# Mutating a minibinder against a SUKH-4 immunity protein

The target is the SUKH-4 immunity protein of an Actinomycetes toxin-antitoxin system, or possibly one domain of it.

Target sequence: MNQKTLRLVGYWDDPSAPDGWPDVHAFLADNLPSEERDAVAAYLRSGTVFVASAGFSICRLCGVLNGSTELTDGEHFVWPEGLGHYVESHNVRLPAEVLEVARRGAARPVDPFAFERALFETHELTIEERWWRSLPATDNQSA

Starting binder: REKLFTDEIVAAVTAFVEENEDFVRRYLESVPPEFVVEVAGEEVVIRLRFVPSRGKFIISSARPA

The predicted pose of the binder on its target:
Amino acid sequence: MNQKTLRLVGYWDDPSAPDGWPDVHAFLADNLPSEERDAVAAYLRSGTVFVASAGFSICRLCGVLNGSTELTDGEHFVWPEGLGHYVESHNVRLPAEVLEVARRGAARPVDPFAFERALFETHELTIEERWWRSLPATDNQSA
Amino acid sequence: REKLFTDEIVAAVTAFVEENEDFVRRYLESVPPEFVVEVAGEEVVIRLRFVPSRGKFIISSARPA
Repeated sequence: MNQKTLRLVGYWDDPSAPDGWPDVHAFLADNLPSEERDAVAAYLRSGTVFVASAGFSICRLCGVLNGSTELTDGEHFVWPEGLGHYVESHNVRLPAEVLEVARRGAARPVDPFAFERALFETHELTIEERWWRSLPATDNQSA
Repeated sequence: REKLFTDEIVAAVTAFVEENEDFVRRYLESVPPEFVVEVAGEEVVIRLRFVPSRGKFIISSARPA
């Protein structure tokens, strides 16, 4: 049986509750091309909501509520609904792996109940957090 | 079996979990249960999961009672 692994994207450090997530300020781009921003934002918007967290996310940069739901494309990534806000409103540049998938177009439809079962009950799916947590140390501008 | 994740429902569930964290954690260890919470005078049936790696509760479904 093939076990599929998706990568977590878009959790950010909160100094009041450190959890080892990346600092969003390290992802701010001076010159994010509008084509890249728009492609990534559209991809993120096209995801399927499959669960919510008990709690609301707050934008680390401007303080707006960023919602509580989690989205996926079923194949590559899982992300919080507020990630699009960072891309669209704050020129946050996501890793090239996300851009590559986003340029293929909108996420395909996902059955959110089957996805949830595969993740939490059967474990046919897993979410890998280590890739996201390792950024931007491997892609940092000073490195 | 619905995924009705309105802000009002999420807020009510968040408060419920924060006020009853130890009870909910221990209960969820035995059976993945449905809970009834009241949201703006209406009963909502929710299903919770605990994700130990993130130390967080997940609302996996929410529907009117």

No binding was measured; all structures and outcomes here are computed predictions.

## Trial 1: K3Y+T14M+I58W+S60R

K3Y+T14M+I58W+S60R leaves predicted binding about the same, so the starting design remains the current lead. On the binder's third strand, W58 reaches beyond target V51 to a patch including F50, F120 and I127, while R60 forms salt bridges with target E116 and E121. Binder M14 adds target F56, but Y3 gives up the lysine's hold on target F50, P112, F113 and E116. Gains and losses may cancel.

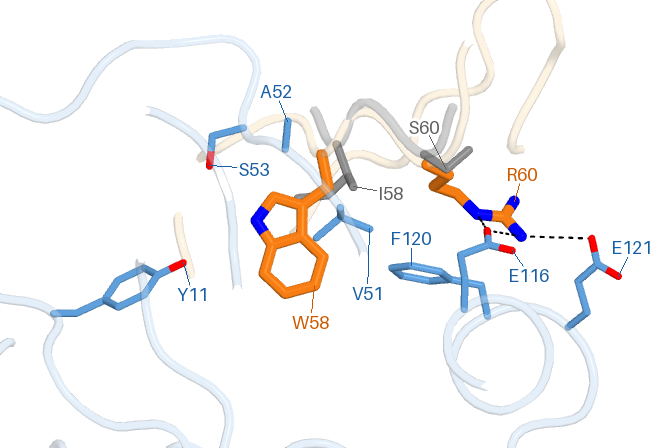
I58W and S60R near target V51, E116, F120 and E121, with old side chains gray, new ones orange and target residues blue. Only one of the repeated predictions is pictured each time, with dashes for its possible hydrogen bonds; the text goes by what most predictions agree on, which may be fewer bonds.

## Trial 2: E2V+F5T+A11R+I59T

With E2V+F5T+A11R+I59T, the design is predicted to bind far worse, and it cannot be placed reliably. In the current lead, F5 rests on target V49, V51, A52 and T69, and I59 lies along target A52 to A54. Smaller, more polar threonines plausibly weaken both patches, though the other mutations may contribute.

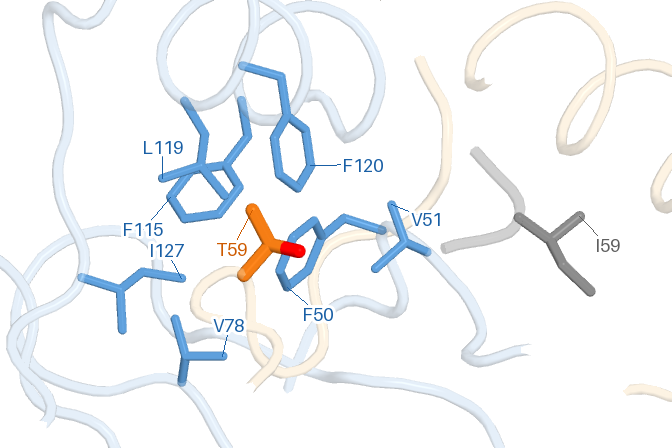
I59T, with the variant laid onto the earlier pose, near target F50, V51, F120 and I127.

## Trial 3: K3L+S60H

K3L+S60H is expected to hurt badly. No dependable pose emerges, but both original residues engage target E116, K3 by a salt bridge and S60 by a hydrogen bond. Leucine has no charge and histidine is much bulkier than serine, so the pair may leave that glutamate poorly partnered.

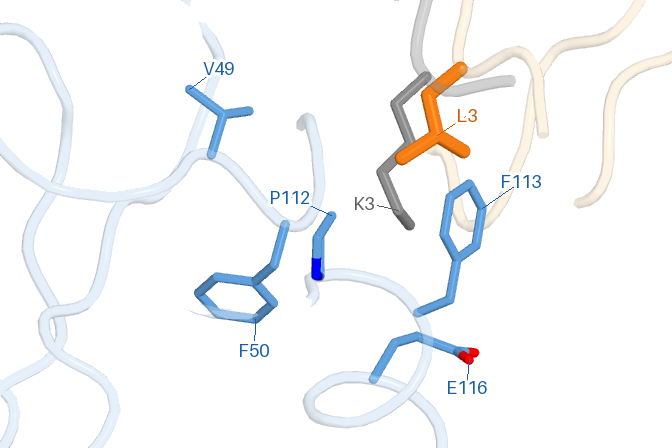
K3L beside target F50, P112, F113 and E116.

## Trial 4: F5W+D7L+R54L+S60N

The F5W+D7L+R54L+S60N variant is predicted to bind more weakly, and its placement is uncertain. Leucine cannot reproduce binder R54's salt bridge to target E129 or its hydrogen bond to target Y11, and tryptophan may crowd the site that binder F5 fills. Contacts with target F56 and E116 are also at stake, so the cause is unresolved.

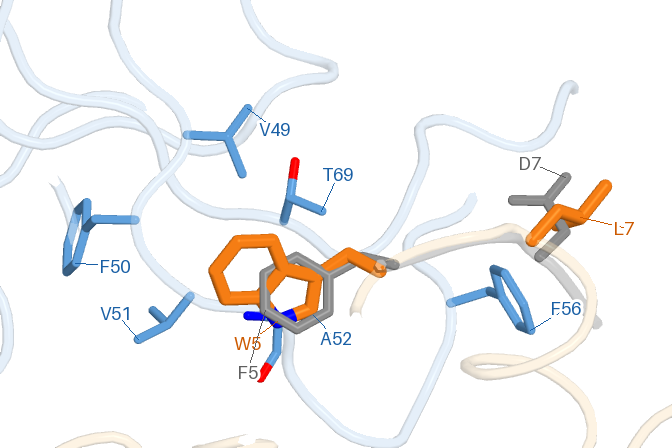
F5W and D7L near target V49, V51, A52, F56 and T69.

## Trial 5: R49Y+V51I

R49Y+V51I is predicted to bind far more tightly and becomes the current lead. On the binder's second strand, Y49 gives up the arginine's salt bridges to target E116 and E121 but stays against target F120, which I51 now packs against where valine only grazed it. Binder R47 picks up target E121, and binder S53 gains hydrogen bonds to target E129 and R133. A more hydrophobic surround probably suits that phenylalanine, though neither mutation is tested alone.

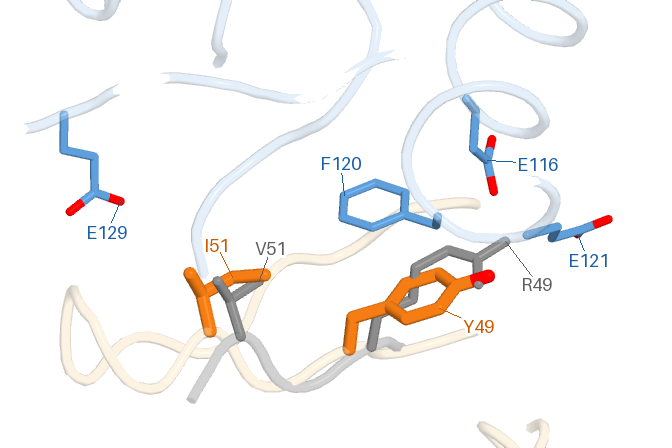
R49Y and V51I with target E116, F120, E121 and E129.

## Trial 6: K3P+A11E+R25E

K3P+A11E+R25E is expected to hurt. Binder P3 still touches target P112 and F113, but loses the salt bridge to E116 and the hydrogen bond to the F50 backbone. Proline has neither a charge nor a hydrogen to donate, which may explain the result. On the binder's helix, E11 keeps contact with target F56, and position 25 stays off the interface.

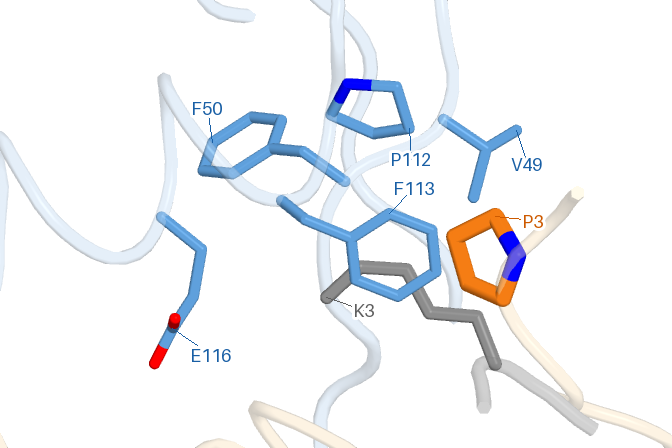
K3P next to target F50, P112, F113 and E116.

## Trial 7: E2D+K3E+S53A

Much weaker binding is predicted for E2D+K3E+S53A, with no trustworthy pose. Going by the current lead, K3E would put a negative charge beside target E116, and S53A removes the binder hydroxyl that bonds to target E129. Either could spoil the match to this acidic surface.

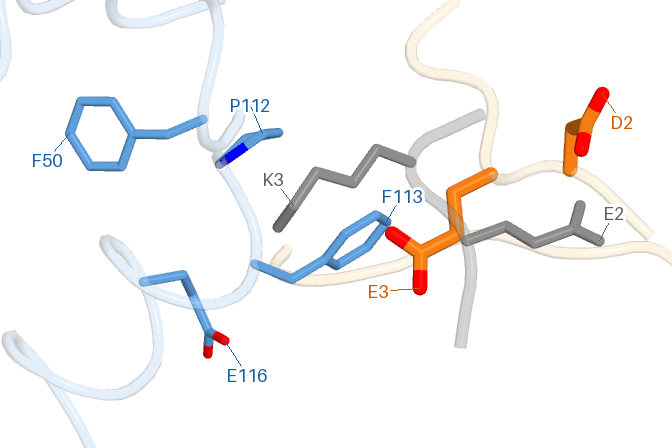
K3E and E2D near target F50, P112, F113 and E116.

## Trial 8: F5E+R47Y+I58Y+I59F

F5E+R47Y+I58Y+I59F is predicted to bind far worse. Binder E5 keeps only target A52 from the phenylalanine's patch, Y47 loses the salt bridge to target E121, and F59 lets go of target A54. Binder Y58 gains a hydrogen bond to target Y11, apparently too little to offset these losses and a charge on a hydrophobic site.

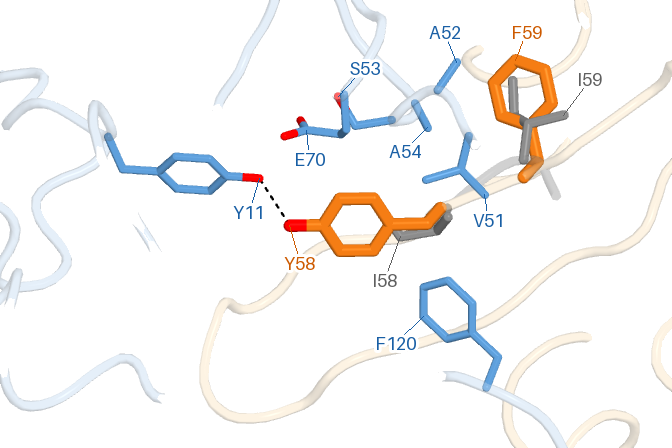
I58Y and I59F among target Y11, V51, A52, S53, E70 and F120.

## Trial 9: F23E+R47K

The pair F23E+R47K is expected to hurt. Binder K47 bridges to both target E116 and E121, where arginine reached only E121, while binder R1 loses its bridges to both. That exchange offers no clear explanation. Binder position 23 makes no lasting target contact, so a glutamate there may instead unsettle the fold.

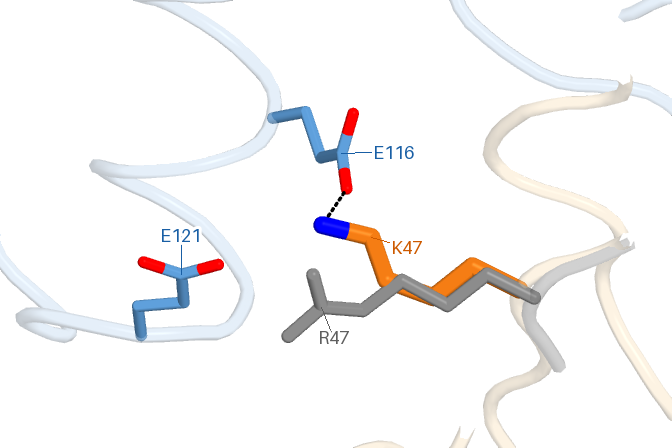
R47K with target E116 and E121.

## Trial 10: F5L+V10A

F5L+V10A is predicted to bind much more weakly. Both side chains shrink: binder L5 no longer reaches target V49 or T69, and A10 keeps target F56 but loses S68. Binder I59 also slips off target A54. Since both replacements are nonpolar, size and shape seem to matter here as well as hydrophobicity.

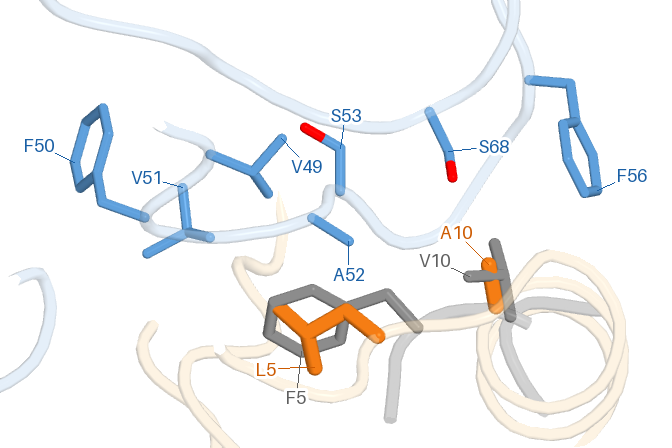
F5L and V10A facing target V49, V51, A52, F56 and S68.

## Trial 11: E2M+F5Y+V10L+V13F

For E2M+F5Y+V10L+V13F, the prediction is far worse binding. Binder Y5 preserves the ring's contacts and adds a hydrogen bond to the target F50 backbone, and F13 settles on target S53 and A54. However, binder L10 only brushes target F56 and S68, and D7 leaves target F56. Bulkier side chains may keep the helix from seating properly.

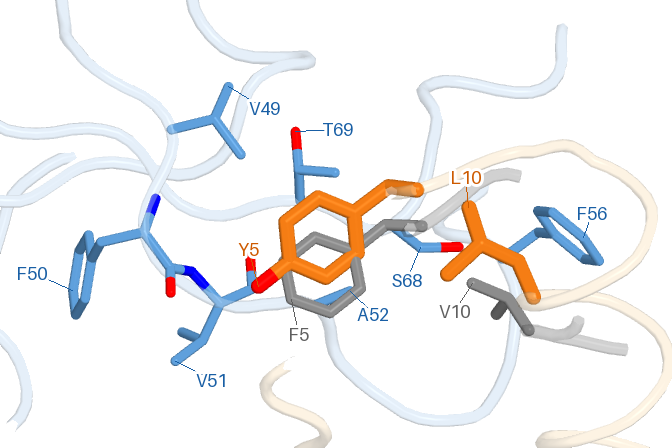
F5Y and V10L with target F50, V51, F56, S68 and T69.

## Trial 12: V10I+A11E+E38I+R54P

V10I+A11E+E38I+R54P is expected to hurt considerably. Binder positions 10 and 11 keep their partners, and 38 stays off the interface. P54, however, loses the arginine's packing on target Y11 and W21 and its salt bridge to E129, and neighbouring binder S53 loses that glutamate too. Disruption of this loop is the likeliest cause, though binder R47 also parts from target E121.

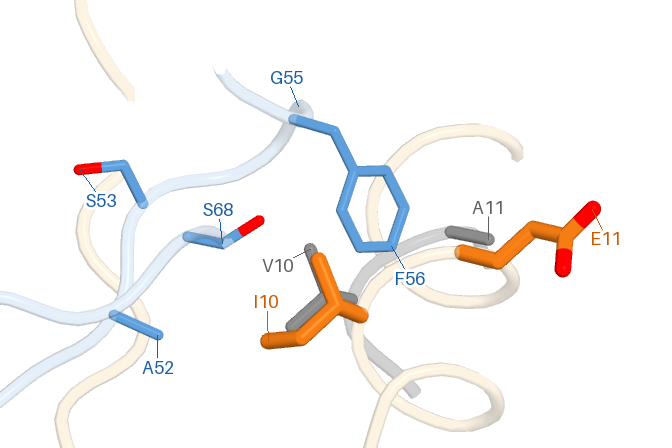
V10I and A11E beside target G55, F56 and S68.

## Trial 13: R1H+Y49L+S60H

The design with R1H+Y49L+S60H is predicted to bind far more weakly and finds no convincing pose. It replaces the ring on target F120 along with binder R1 and S60, both partners of target E116. S60H also appeared in trial 3, which casts suspicion on it without isolating it.

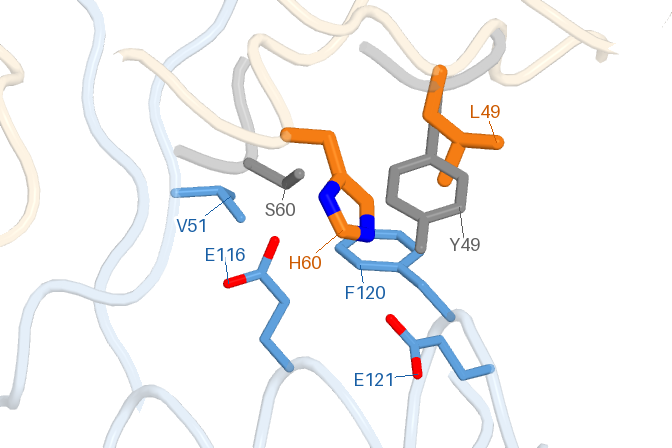
S60H and Y49L near target V51, E116, F120 and E121.

## Trial 14: R1K+A11I+I51F+F57H

R1K+A11I+I51F+F57H is predicted to bind much worse. Binder K1 lacks the arginine's salt bridges, and F51 loses target F120, while H57 keeps its backbone hydrogen bond to target A54. The binder's S53 and R54 loosen from target R133 and E129, suggesting that a ring at 51 may displace the adjoining loop.

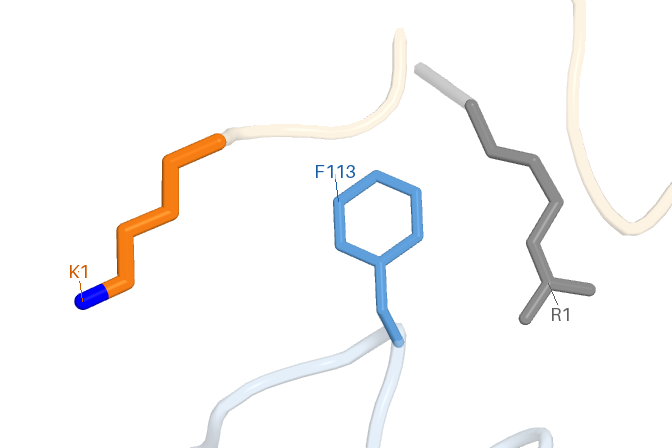
R1K near target F113, with the old binder laid onto the new pose.

## Trial 15: R1Y+F5E+Y49E+I59L

R1Y+F5E+Y49E+I59L is expected to hurt severely, and the complex is too uncertain to read. Glutamates replace the binder rings that cover target V51 and F120. That probably costs hydrophobic packing, and binder E49 may also be repelled by target E116 and E121.

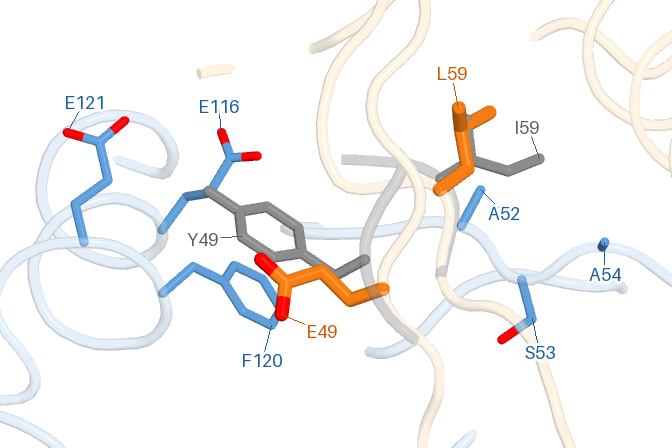
I59L and Y49E with target A52, A54, E116, F120 and E121.

## Trial 16: A11L+A15R+G55N+S61D

A11L+A15R+G55N+S61D is expected to help, and all four mutations join the current lead. The contacts do little to explain why. Binder L11 only grazes target F56, D61 skims target F113 and E116, and R15 and N55 have no steady partners. Binder R47 gains a bridge to target E116, and K56 meets target S53. Meanwhile binder K3 stops packing against target F50, and R1 loses its salt bridges, which therefore look dispensable.

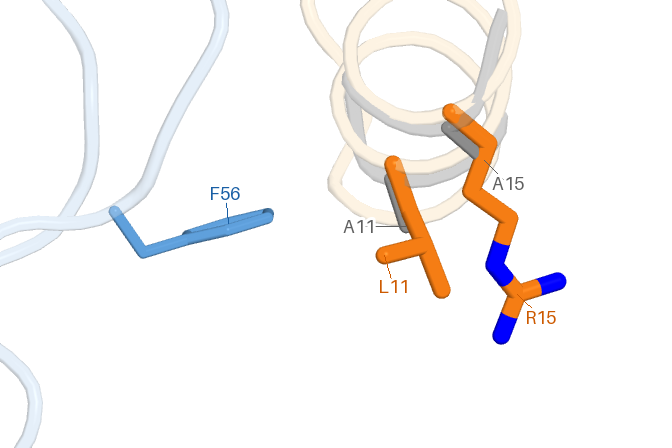
A11L and A15R near target F56.

## Trial 17: E42Y+Y49S+S53G+D61S

Far weaker binding is predicted for E42Y+Y49S+S53G+D61S. Binder S49 falls short of target F120, G53 loses the hydrogen bonds to target E129 and R133, and R54 pulls away from target Y11. Neither Y42 nor S61 of the binder engages the target. Losing the ring and loosening the loop together plausibly account for the drop.

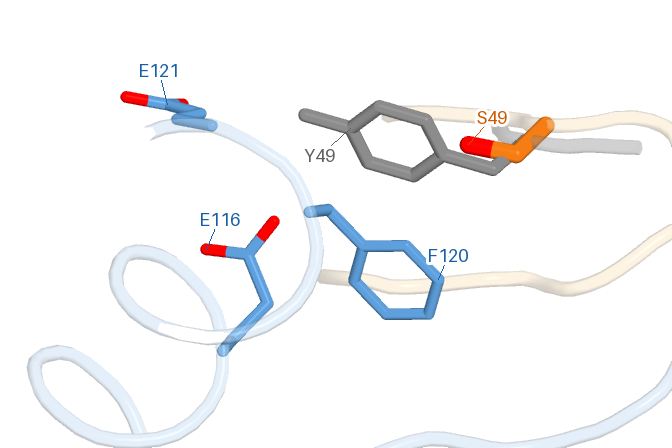
Y49S opposite target E116, F120 and E121.

## Trial 18: V24L+P33G+V37L

V24L+P33G+V37L is predicted to bind better and becomes the current lead. These positions, in the binder's helix and first strand, make no steady target contact before or after. Binder K3 regains packing on target F50, while T14 loses target A54 and both R54 and K56 lose hydrogen bonds to target Y11. These shifts do not explain the gain, which may arise within the binder's fold.

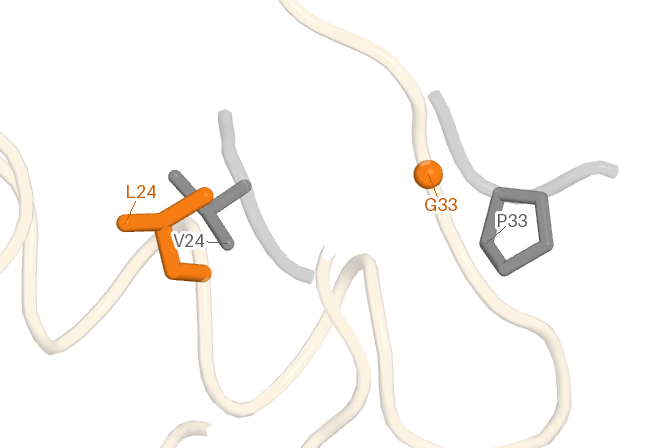
V24L and P33G, with no target residue close enough to draw.

## The final design

The best design carries R49Y+V51I, A11L+A15R+G55N+S61D and V24L+P33G+V37L. It is predicted to bind far better than the start, with a confidently modelled interface.

Final sequence: REKLFTDEIVLAVTRFVEENEDFLRRYLESVPGEFVLEVAGEEVVIRLYFIPSRNKFIISDARPA

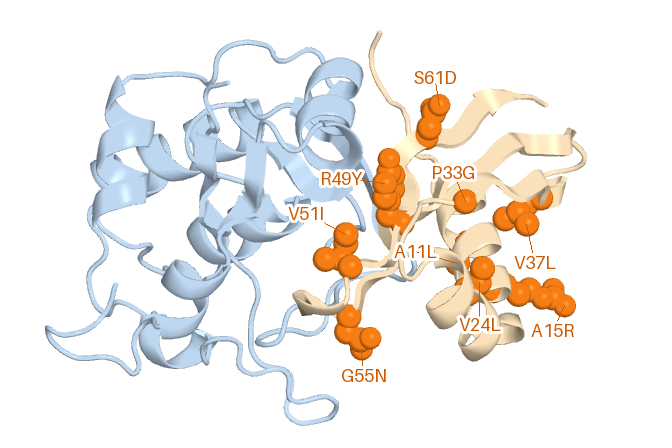
The whole final complex, with the target pale blue, the binder pale orange and side chains that differ from the start as orange spheres.

## What this target wants from a binder

The predictions favor a binder strand paired with the target backbone, F57 to target A54 and I59 to target A52, with hydrophobic packing on either side. On one side, binder F5 covers target V49, V51, A52 and T69, and V10 fits against target F56 and S68. Every variant changing either is predicted to bind worse, though always alongside other mutations. On the other side, target F120 favors an aromatic residue at binder 49 with a branched aliphatic one at 51, the pairing behind the largest predicted gain, although only Y49 holds that contact in the final model.

Around this core, the acidic target surface favors positive charges and hydrogen bond donors. Binder K3, R47 and the small S60 serve target E116, while binder S53 and R54 serve target E129, with the arginine also lying against target Y11 and W21.

The predictions argue against acidic or small residues at binder 5 and 49, proline at 3 or 54, histidine at 60, and removing the hydroxyl at 53, all inferred from combined mutations. Extra contacts from bulkier side chains do not reliably improve predicted binding, whereas changes away from the interface can.